The target is a bacterial GIY-YIG domain-containing protein.

Target sequence: MGTRQYWTYILVSGSGNAMYIGVTNDLERRIWEHRNGQGSEFARKYRATRLVYAEEYDNPNDAIAREKQLKGWRRERKNELVRTINPEFRDLMPSE

Starting nanobody, numbered sequentially along its chain: EVQLVESGGGLVQAGGSLRLSCVASGITISGRNMAWYRQPPGNERDWVATILSRRTVYADSVKGRFTVSRDNAKNTLYLQMNSLEPEDTATYYCWDDRAEIWGQGTLVTVSS

Predicted structure:
């Protein structure tokens, strides 16, 4: 069930205190799942549903490798990455 | 090897329009996260706008007046600036987050 596009993405909780990093081949569906309590146990527990960052890839292995890299970073470095393209931590997929 | 080169800056009267270009080499910009920043004289670099895949976000100060877009065939990112104000005077920079590089900048001066 693969598509040509893969995404490494970052969700934050409403307060911004919790951060979840994931990979998907369908970003819109995955964000919907997170927002409806059908995401990962970690994201559900901490209500991490605001999409603040995403990277697009043609190859799932590249997206997975990036996910692992980002998970190894300190929180401050992940925040810096997000700030370079989304300094206000706005929701990139608002429900409006 | 990776380079971003901004152009299209110049002197323009308040109320005018200008289109900036950022030509990339060494990378293919399709699908990449890229941003425009600006640095007013004597001040810090301020975020202006971002294109993230197919989504765009803008700083409140430019929303409705500026539009970011890209032309994948030309490997070029654009910033269309309308209704320019003297406060928009700055050196404008293009940024690519994956390569973590800036361009050299292009100066925009808006006279009243």
């Amino acid at each position: 069930m693969g598509t040509r596009q893969y995404w490494t993405y970052i969700l934050v909780s409403g307060s911004g205190n919790a951060m979840y990093i994931g990979v998907t081949n369908d970003l819109e569906r995955r964000i919907w799942e997170h927002r409806n309590g059908q995401g990962s146990e970690f994201a559900r527990k901490y209500r991490a549903t605001r999409l603040v960052y995403a990277e697009e890839y043609d190859n799932p292995n590249d997206a997975i490798a990036r996910e692992k890299q980002l998970k190894g970073w300190r929180r401050e470095r992940k925040n810096e990455l997000v700030r370079t393209i989304n300094p206000e931590f706005r929701d990139l997929m608002p429900s409006e | 090897e990776v380079q971003l080169v901004e152009s299209g800056g110049g002197l323009v009267q308040a109320g005018g329009s200008l289109r900036l270009s950022c030509v990339a080499s060494g990378i293919t910009i399709s699908g990449r996260n890229m941003a425009w920043y600006r640095q007013p004289p004597g001040n810090e670099r301020d975020w202006v706008a971002t294109i993230l895949s197919r989504r765009t976000v803008y700083a409140d100060s430019v929303k409705g007046r500026f539009t970011v877009s890209r032309d994948n065939a030309k490997n070029t990112l654009y910033l269309q600036m309308n209704s320019l104000e003297p406060e928009d005077t700055a050196t404008y920079y293009c940024w690519d987050d994956r390569a973590e590089i800036w361009g050299q900048g292009t100066l925009v001066t808006v006279s009243s």

All structures and outcomes described here are model predictions, untested by experiment.

In the first design, changing leucine 52 to glutamine in CDR2 is predicted to render the binder far less potent. Leu52 rests against Ala54 and Leu92 of the target, whereas the variant cannot be placed reliably. A polar amide is probably a poor match for this nonpolar patch, and leucine stays.

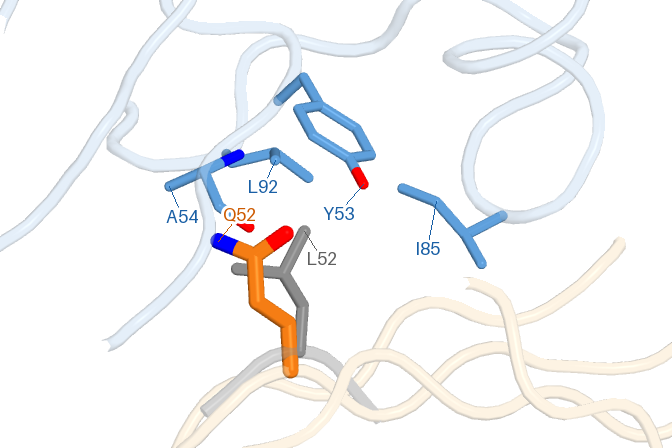
Leucine 52 to glutamine, overlaid on the earlier pose near target Ala54 and Leu92, with the old side chain gray, the new one orange and target residues blue. Only one of the repeated predictions is pictured each time, with dashes for its possible hydrogen bonds; the text counts only contacts that most of the models share.

With glycine 31 to leucine in CDR1, the binder likely ranks above the parent sequence. Glycine only grazes target Glu56, while leucine lies against Glu56, Tyr57 and Asp58. The added side chain appears to cover surface that was previously unused, and it is carried forward.

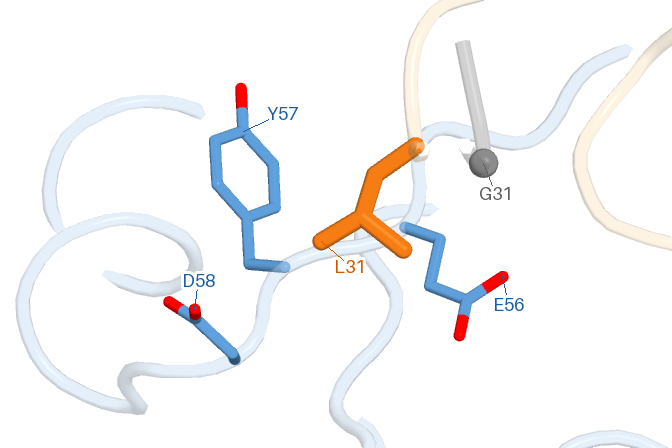
Glycine 31 to leucine, with target Glu56, Tyr57 and Asp58.

For threonine 50 to aspartate in CDR2, combined with arginine 98 to glutamate in CDR3, the predicted effect is a large loss of affinity. In the parent sequence, Thr50 sits against target Ile85 and hydrogen-bonds to its backbone, and Arg98 leans on target Tyr57. The variant has no dependable pose and is discarded. Charge beside Ile85 could be costly, as could an acid near target Glu55, but the two effects cannot be separated.

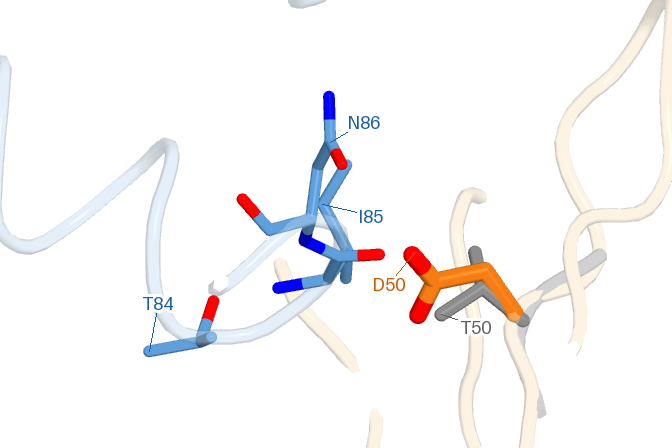
Threonine 50 to aspartate, overlaid on the earlier pose near target Thr84, Ile85 and Asn86.

Changing leucine 52 to serine together with arginine 98 to tyrosine is expected to make the binder far less potent. The original residues contact target Ala54 and Tyr57, respectively, and no credible complex emerges without them. Serine, like glutamine, may offer too little nonpolar surface at position 52, although the tyrosine could also be responsible. Neither is kept.

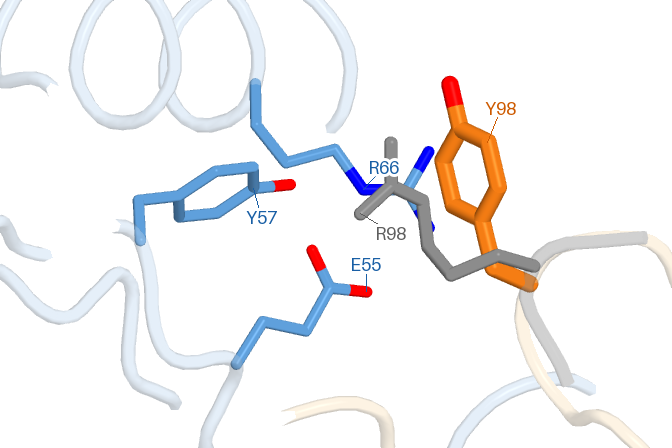
Arginine 98 to tyrosine, overlaid on the earlier pose near target Glu55, Tyr57 and Arg66.

With tyrosine 58 to phenylalanine in CDR2, the binder likely ranks alongside the parent sequence, which is retained. The hydrogen bond to target Arg90 comes from the binder's backbone and survives, although the neighboring binder residue Val57 loses touch with that arginine. The tyrosine hydroxyl thus seems dispensable.

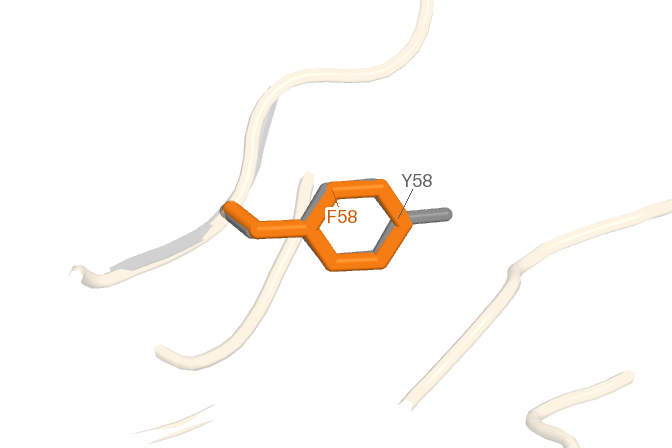
Tyrosine 58 to phenylalanine, with no target residue close enough to be drawn.

The substitution of leucine 52 to isoleucine is computed to enhance affinity. Leucine touches target Ala54 in the parent sequence; isoleucine instead meets target Tyr53 and Leu92, and the binder's Asn33 gains contact with target Ile85. Branching closer to the backbone probably fits this patch better while preserving the nonpolar character that glutamine and serine lack. Ile52 joins Leu31 in the parent sequence.

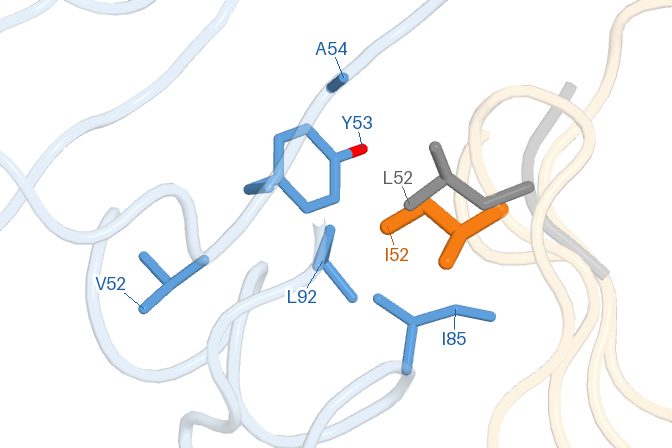
Leucine 52 to isoleucine, with target Tyr53, Ala54, Ile85 and Leu92.

Changing tryptophan 95 to glutamine in CDR3 is predicted to leave the binder far less potent. The indole ring lies against Thr84 in a target helix, whereas glutamine holds no lasting contact. Elsewhere, the binder's Ala35 and Tyr37 gain contacts with that helix, but its Leu31 loses target Tyr57 and Asp58, and its Ile52 trades target Tyr53 for Ala54. The broad ring may therefore help seat the whole binder, and it remains.

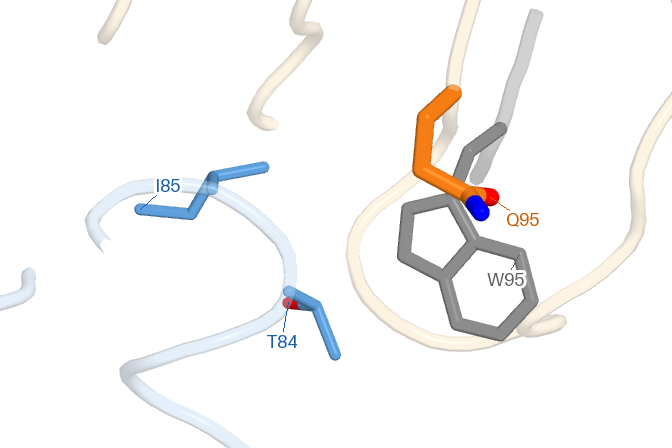
Tryptophan 95 to glutamine, with target Thr84 and Ile85.

With tryptophan 95 to glutamate, the binder likely falls far below the parent sequence. The ring that covers target Thr84 is again removed, and this time the binding orientation is uncertain. Both rejected substitutions suggest that a flexible polar side chain, charged or not, cannot stand in for the aromatic surface.

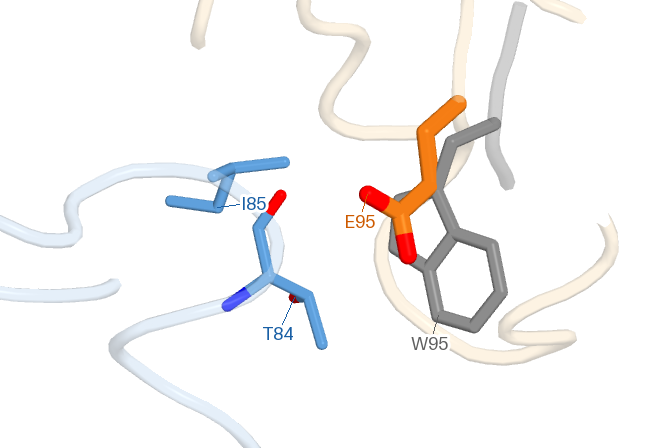
Tryptophan 95 to glutamate, with target Thr84 and Ile85.

The modelled effect of arginine 98 to valine is to reduce affinity. In the current parent sequence, Arg98 extends along target Glu55 and Tyr57, forming a salt bridge with the former and a hydrogen bond with the latter. Valine only brushes Glu55, and a new contact between the binder's Asp97 and target Tyr53 does not compensate. Both length and positive charge seem useful here, and arginine is retained.

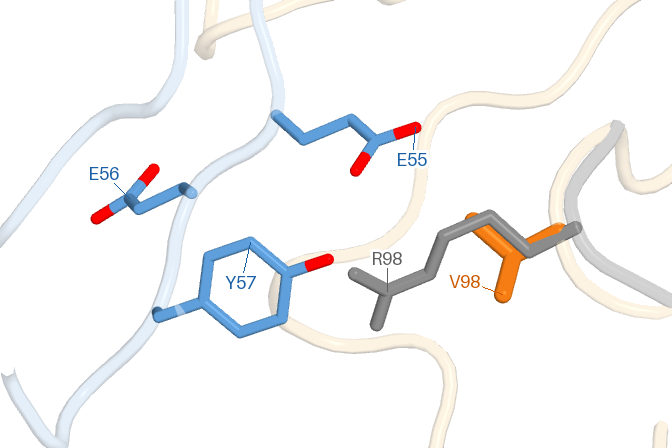
Arginine 98 to valine, with target Glu55, Glu56 and Tyr57.

Changing serine 53 to leucine in CDR2 is expected to render the binder neither more nor less potent. A hydrogen bond to target Trp7 gives way to nonpolar contacts with target Leu27, Ala54 and Leu92. The binder's Ile52 and Arg98 also gain interactions, but its Asn33 and Arg54 lose some, and its Arg55 gives up a salt bridge to target Glu28. Gains and losses apparently cancel, so serine stays.

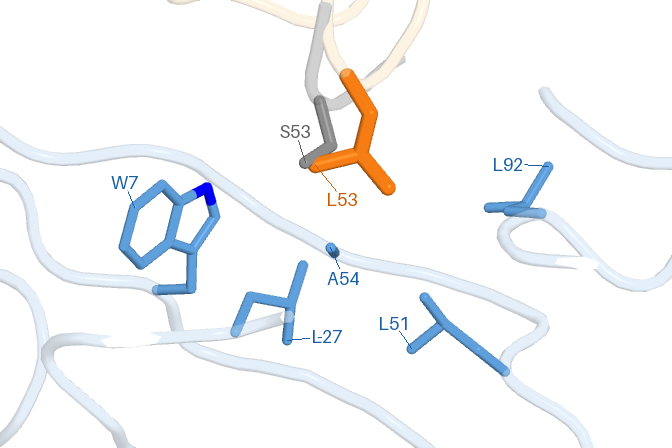
Serine 53 to leucine, with target Trp7, Leu27, Ala54 and Leu92.

With serine 30 to arginine in CDR1 and valine 57 to leucine in CDR2, the binder likely ranks above the parent sequence. Ser30 has no persistent partner, whereas arginine forms a salt bridge with target Asp58. Leu57 exchanges valine's contact with target Arg90 for Asn86 and Leu92. Meanwhile, the binder's Asp97 gains target Tyr53, its Leu31 releases target Asp58, and its Arg54 no longer lies against target Glu56. Either the charge pairing or the longer nonpolar side chain could account for the gain, and both are carried forward.

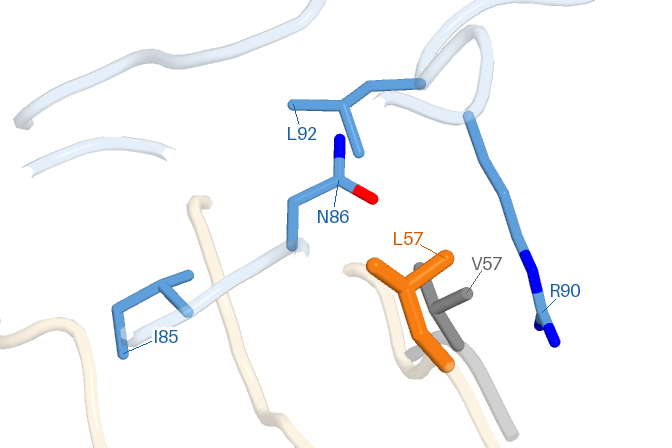
Valine 57 to leucine, with target Ile85, Asn86, Arg90 and Leu92.

For threonine 50 to histidine, the prediction is a sharp reduction in affinity. Threonine supplies both a hydrogen bond to the backbone of target Ile85 and close contact with that residue, while the histidine variant finds no reliable placement. An imidazole ring probably cannot reproduce this compact arrangement, and the parent sequence stands.

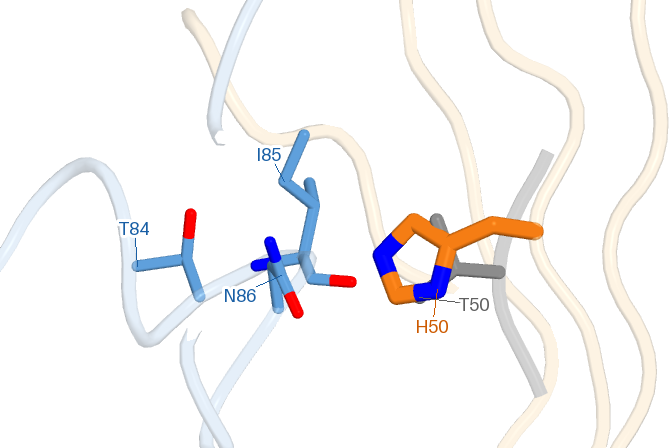
Threonine 50 to histidine, with target Thr84, Ile85 and Asn86.

Changing tyrosine 58 to histidine leaves the predicted potency essentially unchanged, and tyrosine is kept. As with phenylalanine, the binder's backbone still hydrogen-bonds to target Arg90, so the identity of the ring appears to matter little.

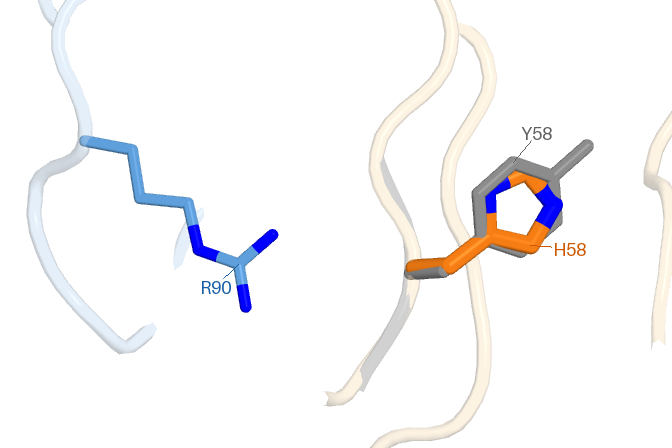
Tyrosine 58 to histidine, with target Arg90.

With threonine 50 to isoleucine and serine 53 to lysine, the binder likely ranks far below the parent sequence. The substitutions remove the hydroxyls that bond to the backbone of target Ile85 and to target Trp7, and no convincing pose results. Serine 53 has already proved replaceable by leucine, which casts suspicion on position 50, but the long, charged lysine may itself be disruptive. The pair is discarded.

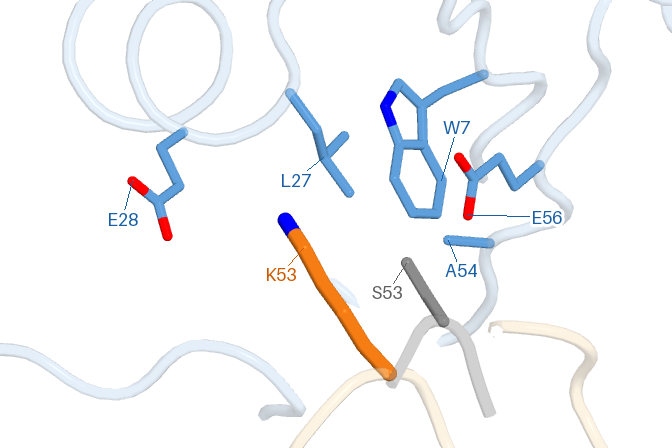
Serine 53 to lysine, with target Trp7, Leu27, Glu28, Ala54 and Glu56.

The substitution of aspartate 97 to phenylalanine in CDR3 is computed to lower affinity greatly. Asp97 hydrogen-bonds to target Tyr53 and nestles among Tyr53, Leu81 and Ile85, despite the like charge of nearby target Glu55. Phenylalanine contacts only Glu55. The binder also loses the salt bridge from Arg55 to target Glu28, the hydrogen bond from Trp95 to target Thr84, and the packing of Arg98 against target Glu55. The ring seems too large for the site, at a cost that outweighs any relief of repulsion, and aspartate remains.

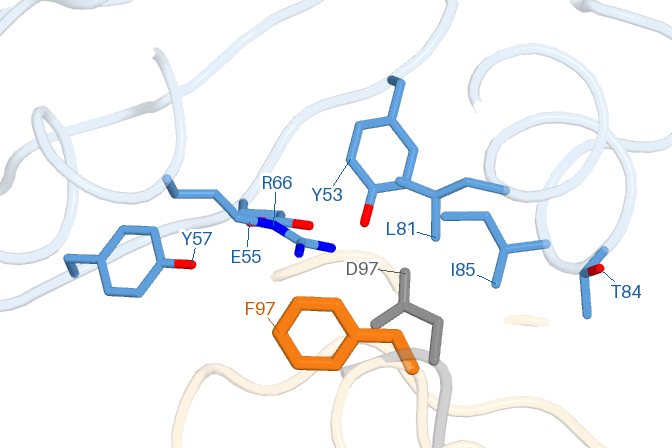
Aspartate 97 to phenylalanine, with target Tyr53, Glu55, Leu81 and Ile85.

Changing alanine 35 to tyrosine in CDR1 along with arginine 54 to proline in CDR2 is predicted to render the binder far less potent. Ala35 lightly touches target Thr84 and Ile85, and Arg54 forms a salt bridge with target Glu56; the variant cannot be positioned with confidence. Tyrosine may crowd the target helix, while proline removes the charge and may distort the loop. Their separate contributions are unknown, and neither is adopted.

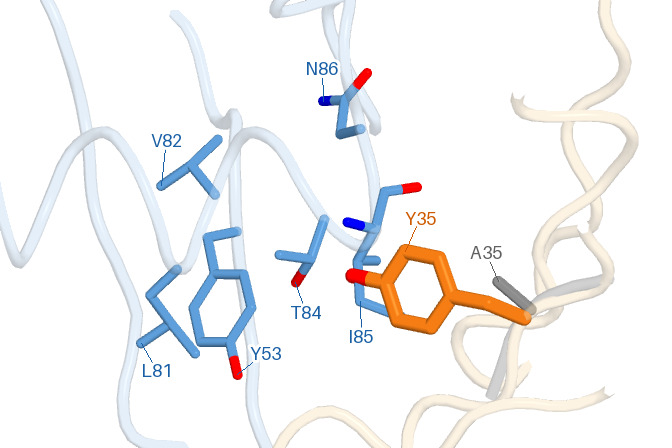
Alanine 35 to tyrosine, overlaid on the earlier pose near target Leu81, Thr84 and Ile85.

The best design overall combines serine 30 to arginine, glycine 31 to leucine, leucine 52 to isoleucine and valine 57 to leucine. It is predicted to bind far better than the starting nanobody, through a confidently modelled interface.

Final sequence: EVQLVESGGGLVQAGGSLRLSCVASGITIRLRNMAWYRQPPGNERDWVATIISRRTLYADSVKGRFTVSRDNAKNTLYLQMNSLEPEDTATYYCWDDRAEIWGQGTLVTVSS

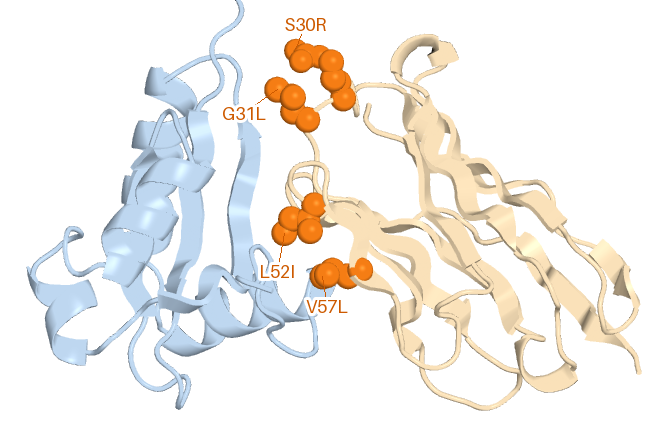
The final complex, with the target pale blue, the binder pale orange and the side chains that differ from the start as orange spheres.

Against this target, the predictions favor a binder that closely fits the surface formed by target Tyr53, Thr84, Ile85 and Leu92. On the binder, this means a broad aromatic ring at position 95, a branched nonpolar residue at 52, preferably isoleucine, and compact hydrogen-bonding residues at 50 and 97, namely threonine and aspartate. Along the target's acidic stretch from Glu55 to Asp58, they favor leucine at binder position 31 and arginine at 98. Arginines at 30, 54 and 55 pair with target acids in the final model, and Leu57 reaches target Leu92, though none of these is tested alone. Binder position 58 tolerates other rings, and 53 accepts leucine without net gain. The predictions disfavor polar replacements at 52 and 95, bulky rings at 50 and 97, and a short, uncharged side chain at 98.